Fitting a nanobody to the antitoxin HicB

On the bacterial antitoxin HicB, a helix presents greasy isoleucines and alanines close to acidic side chains. A binder must cover the nonpolar surface without stranding charges that would otherwise face water. Every structure and binding outcome here comes from computer prediction, not experiment.

Target: MENLDRYTYREEWSEEDGVYIARCLEFPSLSAHGTSPEAALAELRGIVAIIVADLSANGEAIPEPLGLRQYSGRLVLRLPKALHREAAIRAAEEGVSLNQYLLARLA

Starting nanobody: DVQLVESGGGLVNPGGSLRLSCAASGRTLKRYTFGWFRQAPGKEREFVVAIGTNGKTVDAVSLEGRFTISRDNAKNTVYLQINSLRPEDTAVYYCASFKFRRRSPSDVLLRNHYWGQGTLVTVSS

This is the structural model for those sequences.
């Protein structure tokens, strides 16, 4: 159960529902709500603890926290051809590589 | 619909033991995972121990094996045995049952869940 504090939690106000909603990225179909961000997060952490306990007790795979995964820094982007062309042209105009141009957009 | 009713809470001395019960009514919960949670004064509710549908158990590592869950499917009842009680174990103890479904390899849904109203355990200091 040590990984429960290492999962990625988010909370936000939901105008539609009139409450705070908490979510955990490693379990995208789970959510909880509360009258404050703290209450929503606390409820969600309880639900996550139960689902991890359920998976463990039944011998099922437990999602690895996103923050603990290994990332090489290398990936393949699949872009629409028009977007690829525009990015290449913009990078050339700025005097940088396509990779450098794209990295500046992610920051 | 399912109702969970905890019992067995009370005042105990440090070093003592206590057994909590969680009776489920409304339907048989053989296919549900059961868990015990607790909430100490001024703190968030925290996980204690759970038992899966196959009878395997998992507990919070910090509790040093002092908490044991068991289930009796014939009585539709889940138990929590608490040994070597300490003042920091003072809390309201909640029984919960959950049924999850895996939608995809990376996505798990909460189908049903039920919580009891809790039972107070007080360990004298």
């Amino acid at each position: 159960m040590e990984n429960l504090d290492r999962y990625t939690y988010r909370e936000e106000w939901s105008e539609e529902d009139g409450v705070y909603i908490a979510r955990c990225l490693e379990f995208p179909s789970l959510s909880a709500h509360g009258t404050s961000p703290e209450a929503a997060l606390a409820e969600l952490r309880g639900i996550v603890a139960i689902i991890v306990a359920d998976l463990s007790a039944n011998g099922e795979a437990i999602p690895e926290p996103l923050g603990l995964r290994q990332y090489s820094g290398r990936l393949v982007l699949r872009l629409p051809k028009a977007l690829h062309r525009e990015a290449a042209i913009r990078a050339a105009e700025e005097g940088v590589s396509l990779n450098q141009y794209l990295l500046a957009r992610l920051a | 619909d399912v109702q969970l009713v905890e019992s067995g809470g009370g005042l105990v001395n440090p070093g003592g033991s206590l057994r909590l019960s969680c009776a489920a009514s409304g339907r048989t919960l053989k296919r549900y995972t059961f868990g015990w949670f607790r909430q100490a004064p001024g703190k968030e509710r925290e996980f204690v121990v759970a038992i899966g549908t196959n009878g395997k158990t998992v507990d919070a590592v910090s509790l040093e094996g002092r908490f044991t869950i068991s289930r009796d499917n014939a009585k539709n009842t889940v138990y929590l045995q608490i040994n070597s009680l300490r003042p920091e174990d003072t809390a309201v103890y909640y029984c919960a049952s959950f049924k999850f479904r895996r939608r995809s390899p990376s996505d798990v849904l909460l189908r049903n869940h039920y919580w009891g109203q809790g039972t107070l355990v007080t360990v004298s200091s």

Numbering runs sequentially along each chain rather than following an antibody scheme. Mutations are always in the nanobody, and target residues are marked HicB. Each trial is compared with the reference, the best design so far.

Trial 1. Problem: Does the p.Thr33Lys, p.Lys56Val variant lose affinity? Solution: Yes, a loss is predicted. In the reference, CDR1's Thr33 hydrogen-bonds to HicB Asp54, while CDR2's Lys56 grazes HicB Ala57. The variant has no reliable pose, so the cause is unclear.

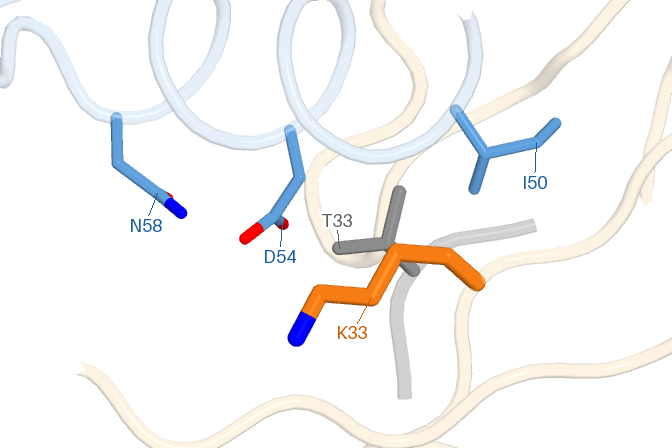
Position 33 in p.Thr33Lys beside HicB Ile50, Asp54 and Asn58, with the old side chain gray, the new orange and the target blue. Each close-up shows one of several predicted models, with close polar atoms joined by dashes; the text follows the consensus of the predictions, so the two can differ.

Trial 2. Problem: Does p.Leu109Glu improve complementarity with HicB? Solution: No, predicted binding is essentially unchanged. Neither side chain at this CDR3 position keeps a target contact. The nanobody's Arg103 loses its hydrogen bond to HicB Ser29 at no evident cost.

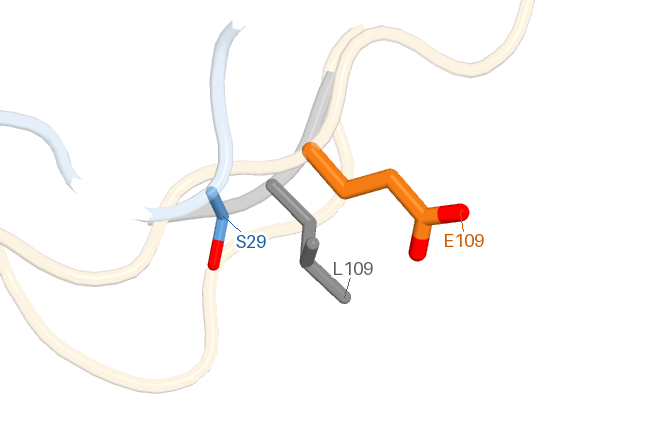
The p.Leu109Glu site with HicB Ser29.

Trial 3. Problem: Will HicB be bound less tightly after p.Arg103Lys? Solution: No, about equally tightly in the model. Lysine keeps the charge in CDR3 but drops the hydrogen bond to HicB Ser29, again suggesting that this bond matters little.

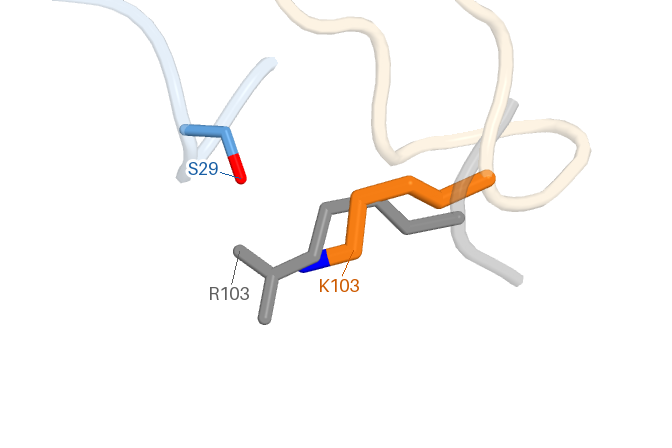
The p.Arg103Lys site with HicB Ser29.

Trial 4. Problem: Do p.Gly35Asp, p.Val58Met, p.Phe100Ile and p.Leu110Ala leave affinity intact? Solution: Yes, computed affinity holds, though the pose shifts. Asp35 meets HicB Ile50, and Ala110 forms a backbone hydrogen bond with HicB Ser31. Met58 loses HicB Met1, and Ile100 keeps HicB Ile51 but leaves its Ile50 and Asp54. Gains and losses may cancel.

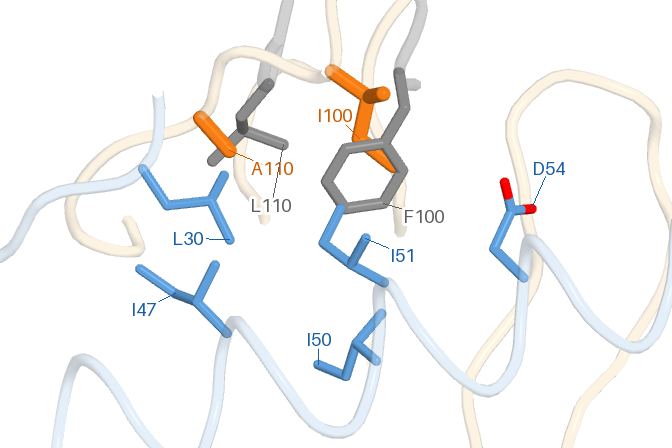
Mutations p.Phe100Ile and p.Leu110Ala with HicB Leu30, Ile47, Ile50, Ile51 and Asp54.

Trial 5. Problem: Does the p.Phe98Leu variant lose affinity? Solution: No, it is predicted to gain. In CDR3, phenylalanine rests against HicB Ile50, whereas leucine also reaches HicB Ile47 and Ile51. A branched, flexible side chain probably fits among these isoleucines better than a flat ring. This becomes the reference.

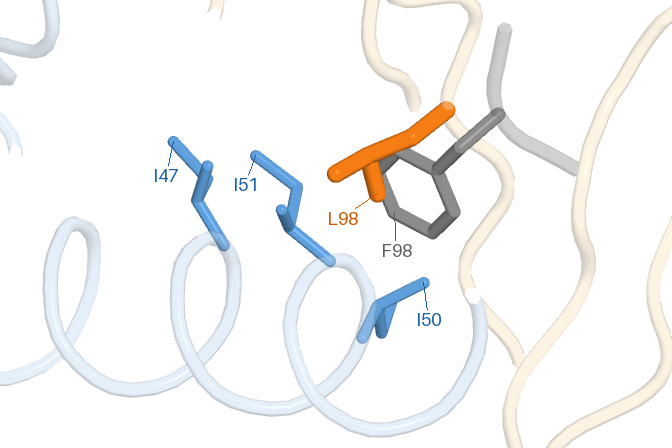
The p.Phe98Leu site with HicB Ile47, Ile50 and Ile51.

Trial 6. Problem: Do p.Asn54His and p.Leu110Tyr improve complementarity? Solution: No, predicted binding worsens sharply. The reference's Asn54 hydrogen-bonds to HicB Asn58, and its Leu110 leans on HicB Ile47. Either new ring might crowd its site, but no dependable pose emerges to show this.

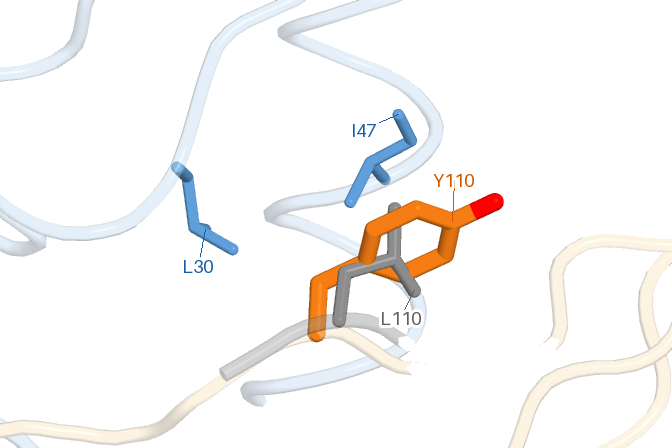
The p.Leu110Tyr site with HicB Leu30 and Ile47.

Trial 7. Problem: Will HicB be bound less tightly after p.Gly52Met? Solution: Yes, the model expects a weaker hold. Where CDR2's glycine only brushes HicB Asp54, methionine covers HicB Ala53 and Asp54. However, the nanobody's Thr33 loses its hydrogen bond to that aspartate, perhaps leaving the charge shielded and poorly paired.

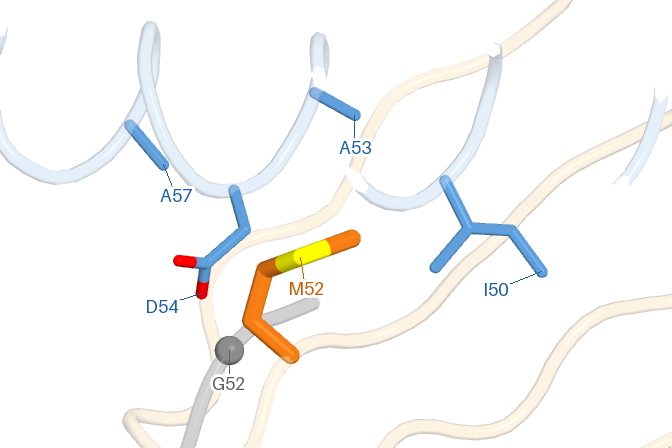
The p.Gly52Met site with HicB Ile50, Ala53, Asp54 and Ala57.

Trial 8. Problem: Do p.Ser106Thr and p.Leu110Arg leave affinity intact? Solution: No, computed affinity drops. Thr106 settles against HicB Pro28 and Arg110 still touches HicB Ile47, but the pose moves and framework residues Phe37 and Phe47 lose helix contacts. A charge beside isoleucine may be the trouble, though neither mutation is tested alone.

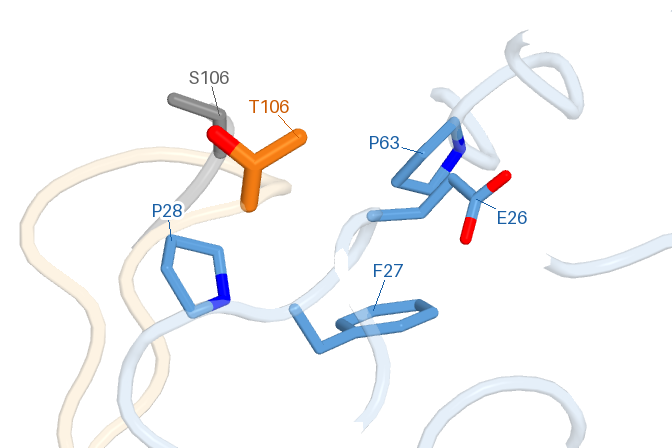
The p.Ser106Thr site with HicB Glu26, Phe27, Pro28 and Pro63.

Trial 9. Problem: Does the p.Gly52Met, p.Phe100Tyr variant lose affinity? Solution: No, the prediction is a gain. Met52 covers HicB Ala53 and Asp54, and Thr33 again loses its hydrogen bond. Now, though, Tyr100 keeps the ring's contact with HicB Ile51 and adds a hydrogen bond to HicB Asp54, which also gains a salt bridge from the nanobody's Arg102. Only the tyrosine hydroxyl distinguishes this design from trial 7, so satisfying the aspartate plausibly explains the reversal. Both mutations enter the reference.

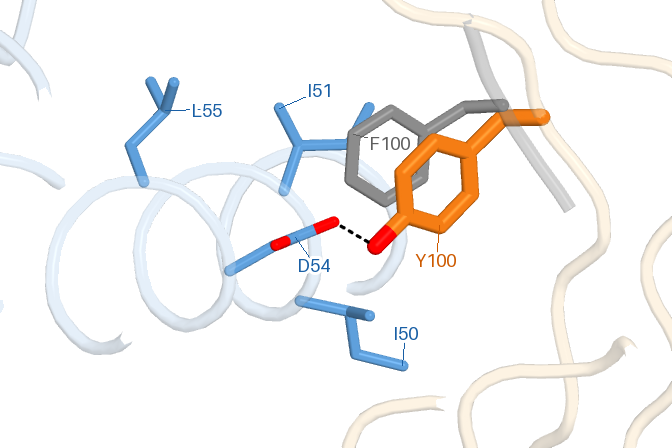
The p.Phe100Tyr site with HicB Ile50, Ile51, Asp54 and Leu55.

Trial 10. Problem: Do p.Gly35Ser, p.Asn54Arg, p.Leu98Trp and p.His113Phe improve complementarity? Solution: No, modelled binding is far worse, with no trustworthy pose. Tryptophan may be too large for Leu98's place against HicB Ile47 and Ile50. The variant also removes Asn54 and His113, which hydrogen-bond to HicB Asn58 and Glu43 respectively, so blame cannot be assigned.

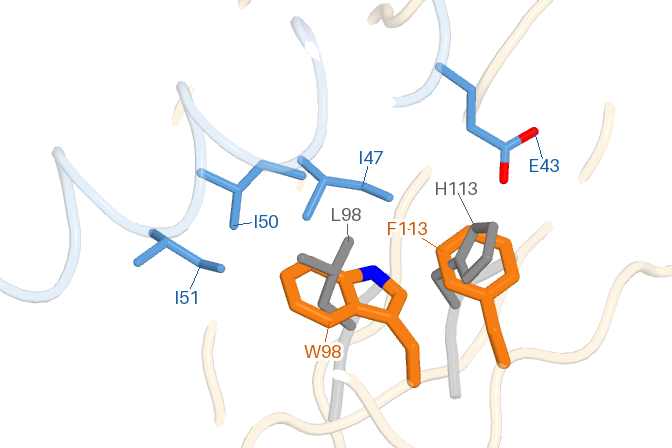
Mutations p.Leu98Trp and p.His113Phe with HicB Glu43, Ile47, Ile50 and Ile51.

Trial 11. Problem: Will HicB be bound less tightly after p.Val58Ser, p.Ser106Thr, p.Val108Ile and p.His113Phe? Solution: Yes, much less tightly by prediction, and the pose is uncertain. Polar serine replaces a valine lying against HicB Ala53 and Ala57, and phenylalanine cannot reproduce histidine's hydrogen bond to HicB Glu43. Either could hurt.

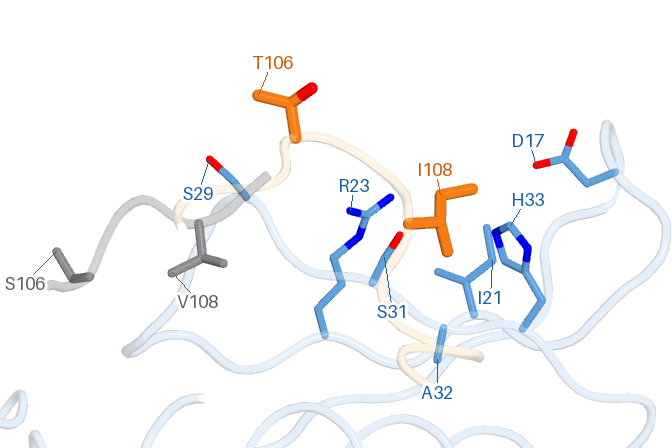
Mutations p.Val108Ile and p.Ser106Thr, laid onto the earlier design's pose, with HicB Ser29, Ser31, Ala32 and His33 among the residues drawn.

Trial 12. Problem: Do p.Val58Ala, p.Ser106Thr, p.Val108Ile and p.Asn112Glu leave affinity intact? Solution: Better than that, predicted affinity rises. Ile108 retains contact with HicB Leu30 and Ile51 and adds a backbone hydrogen bond to HicB Ser29. Thr106 stays against HicB Pro63 and Ala58 against HicB Ala53, while Glu112 makes no lasting contact. No single mutation earns the credit, but the two shared with trial 11 are evidently tolerable, casting suspicion on its Ser58 or Phe113. All four join the reference.

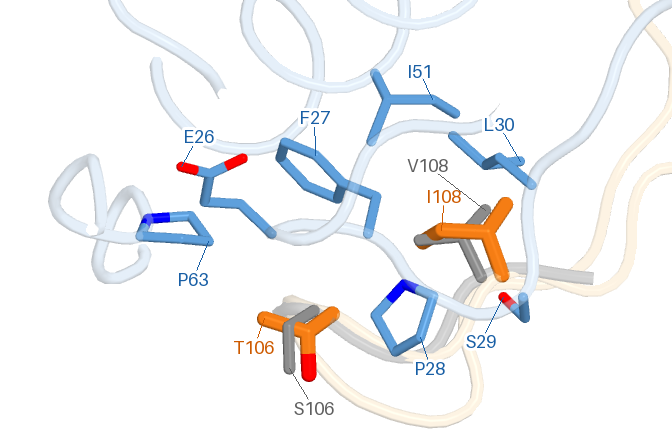
Mutations p.Val108Ile and p.Ser106Thr with HicB Pro28, Ser29, Leu30, Ile51 and Pro63.

Trial 13. Problem: Does the p.Thr33Leu, p.Thr57Leu variant lose affinity? Solution: Yes, a large loss is predicted. Leu57 makes no stable contact. Leu33 keeps HicB Ile50 and extends to HicB Asp54, against which the nanobody's Arg102 no longer packs. Leucine may disturb the aspartate's polar surroundings, though its effect is not isolated.

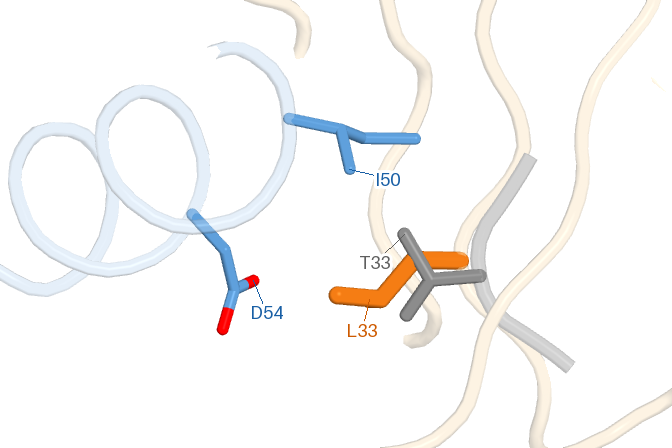
The p.Thr33Leu site with HicB Ile50 and Asp54.

Trial 14. Problem: Does p.Lys99Arg improve complementarity? Solution: No, computed binding stays about level. The swap preserves a positive charge in CDR3, and neither side chain engages the target consistently.

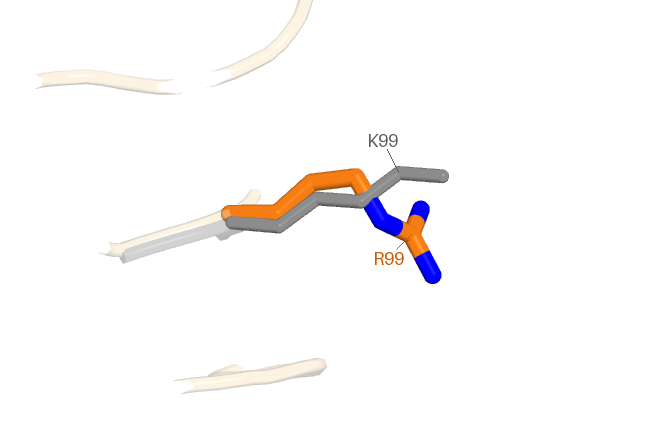
The p.Lys99Arg site, with no target residue near enough to draw.

Trial 15. Problem: Will HicB be bound less tightly after p.Leu110Val? Solution: No, predicted binding is similar. The shorter valine only skims HicB Ile47, while the nanobody's Leu98 gains HicB Ile51 and its Ile108 gains HicB Phe27, perhaps compensating. The reference keeps Leu110.

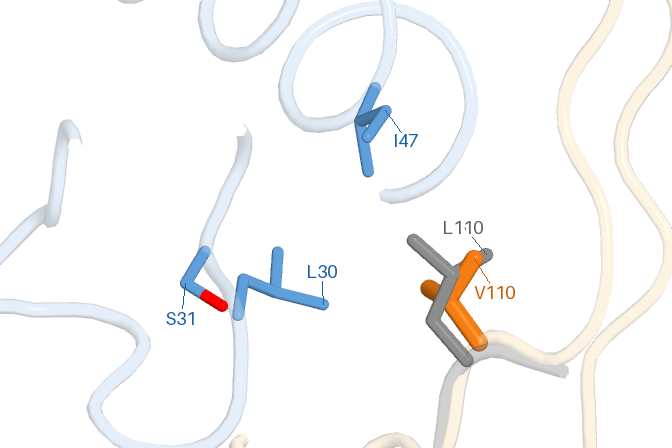
The p.Leu110Val site with HicB Leu30, Ser31 and Ile47.

Trial 16. Problem: Do p.Thr33Val, p.Thr106Asp, p.Asp107Gly and p.Ile108Val leave affinity intact? Solution: No, modelled affinity falls steeply. Val33 still touches HicB Ile50 and Val108 keeps the backbone bond to HicB Ser29, but Asp106 leaves HicB Pro63 and Gly107 has no stable contact. A misplaced charge or a looser CDR3 could be responsible, though the contacts do not settle it.

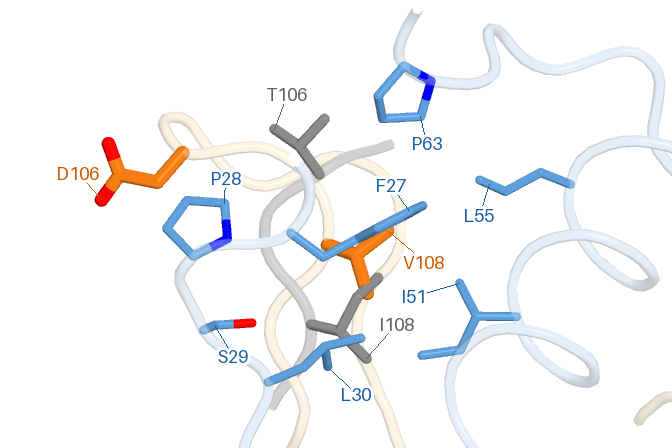
Mutations p.Ile108Val and p.Thr106Asp with HicB Phe27, Pro28, Ser29, Leu30, Ile51, Leu55 and Pro63.

The best design is that of trial 12, carrying p.Gly52Met, p.Val58Ala, p.Phe98Leu, p.Phe100Tyr, p.Ser106Thr, p.Val108Ile and p.Asn112Glu. It is predicted to bind far better than the start, with moderate confidence in its interface.

Final nanobody: DVQLVESGGGLVNPGGSLRLSCAASGRTLKRYTFGWFRQAPGKEREFVVAIMTNGKTADAVSLEGRFTISRDNAKNTVYLQINSLRPEDTAVYYCASLKYRRRSPTDILLREHYWGQGTLVTVSS

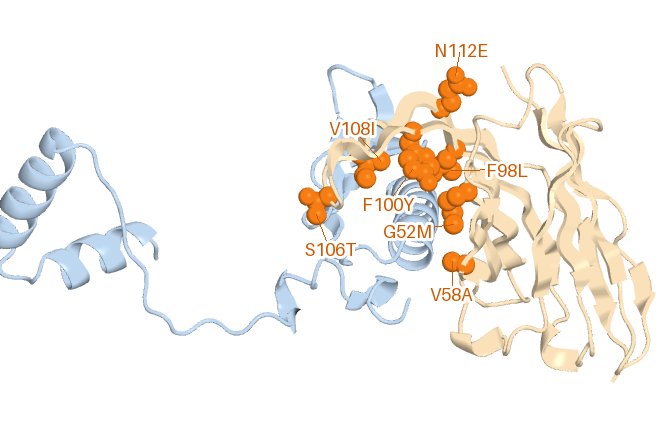
The final complex, with HicB pale blue, the nanobody pale orange and side chains that differ from the start as orange spheres.

The predictions favor moderately sized aliphatic side chains against HicB's isoleucines and Leu30, supplied by the nanobody's Leu98, Ile108 and Leu110 (or Val110), with framework Phe37 and Phe47 covering the adjoining helix surface. They also favor polar partners for HicB Asp54, namely Tyr100 and Arg102, the latter also pairing with HicB Glu60. Nanobody positions 99, 103 and 109 tolerate the swaps tried.

Avoid Met52 without Tyr100. Be wary of replacing the nanobody's Thr33, Asn54 or His113, or of putting a ring or charge at its position 110. All such variants fare worse in the predictions, although each carries other mutations too.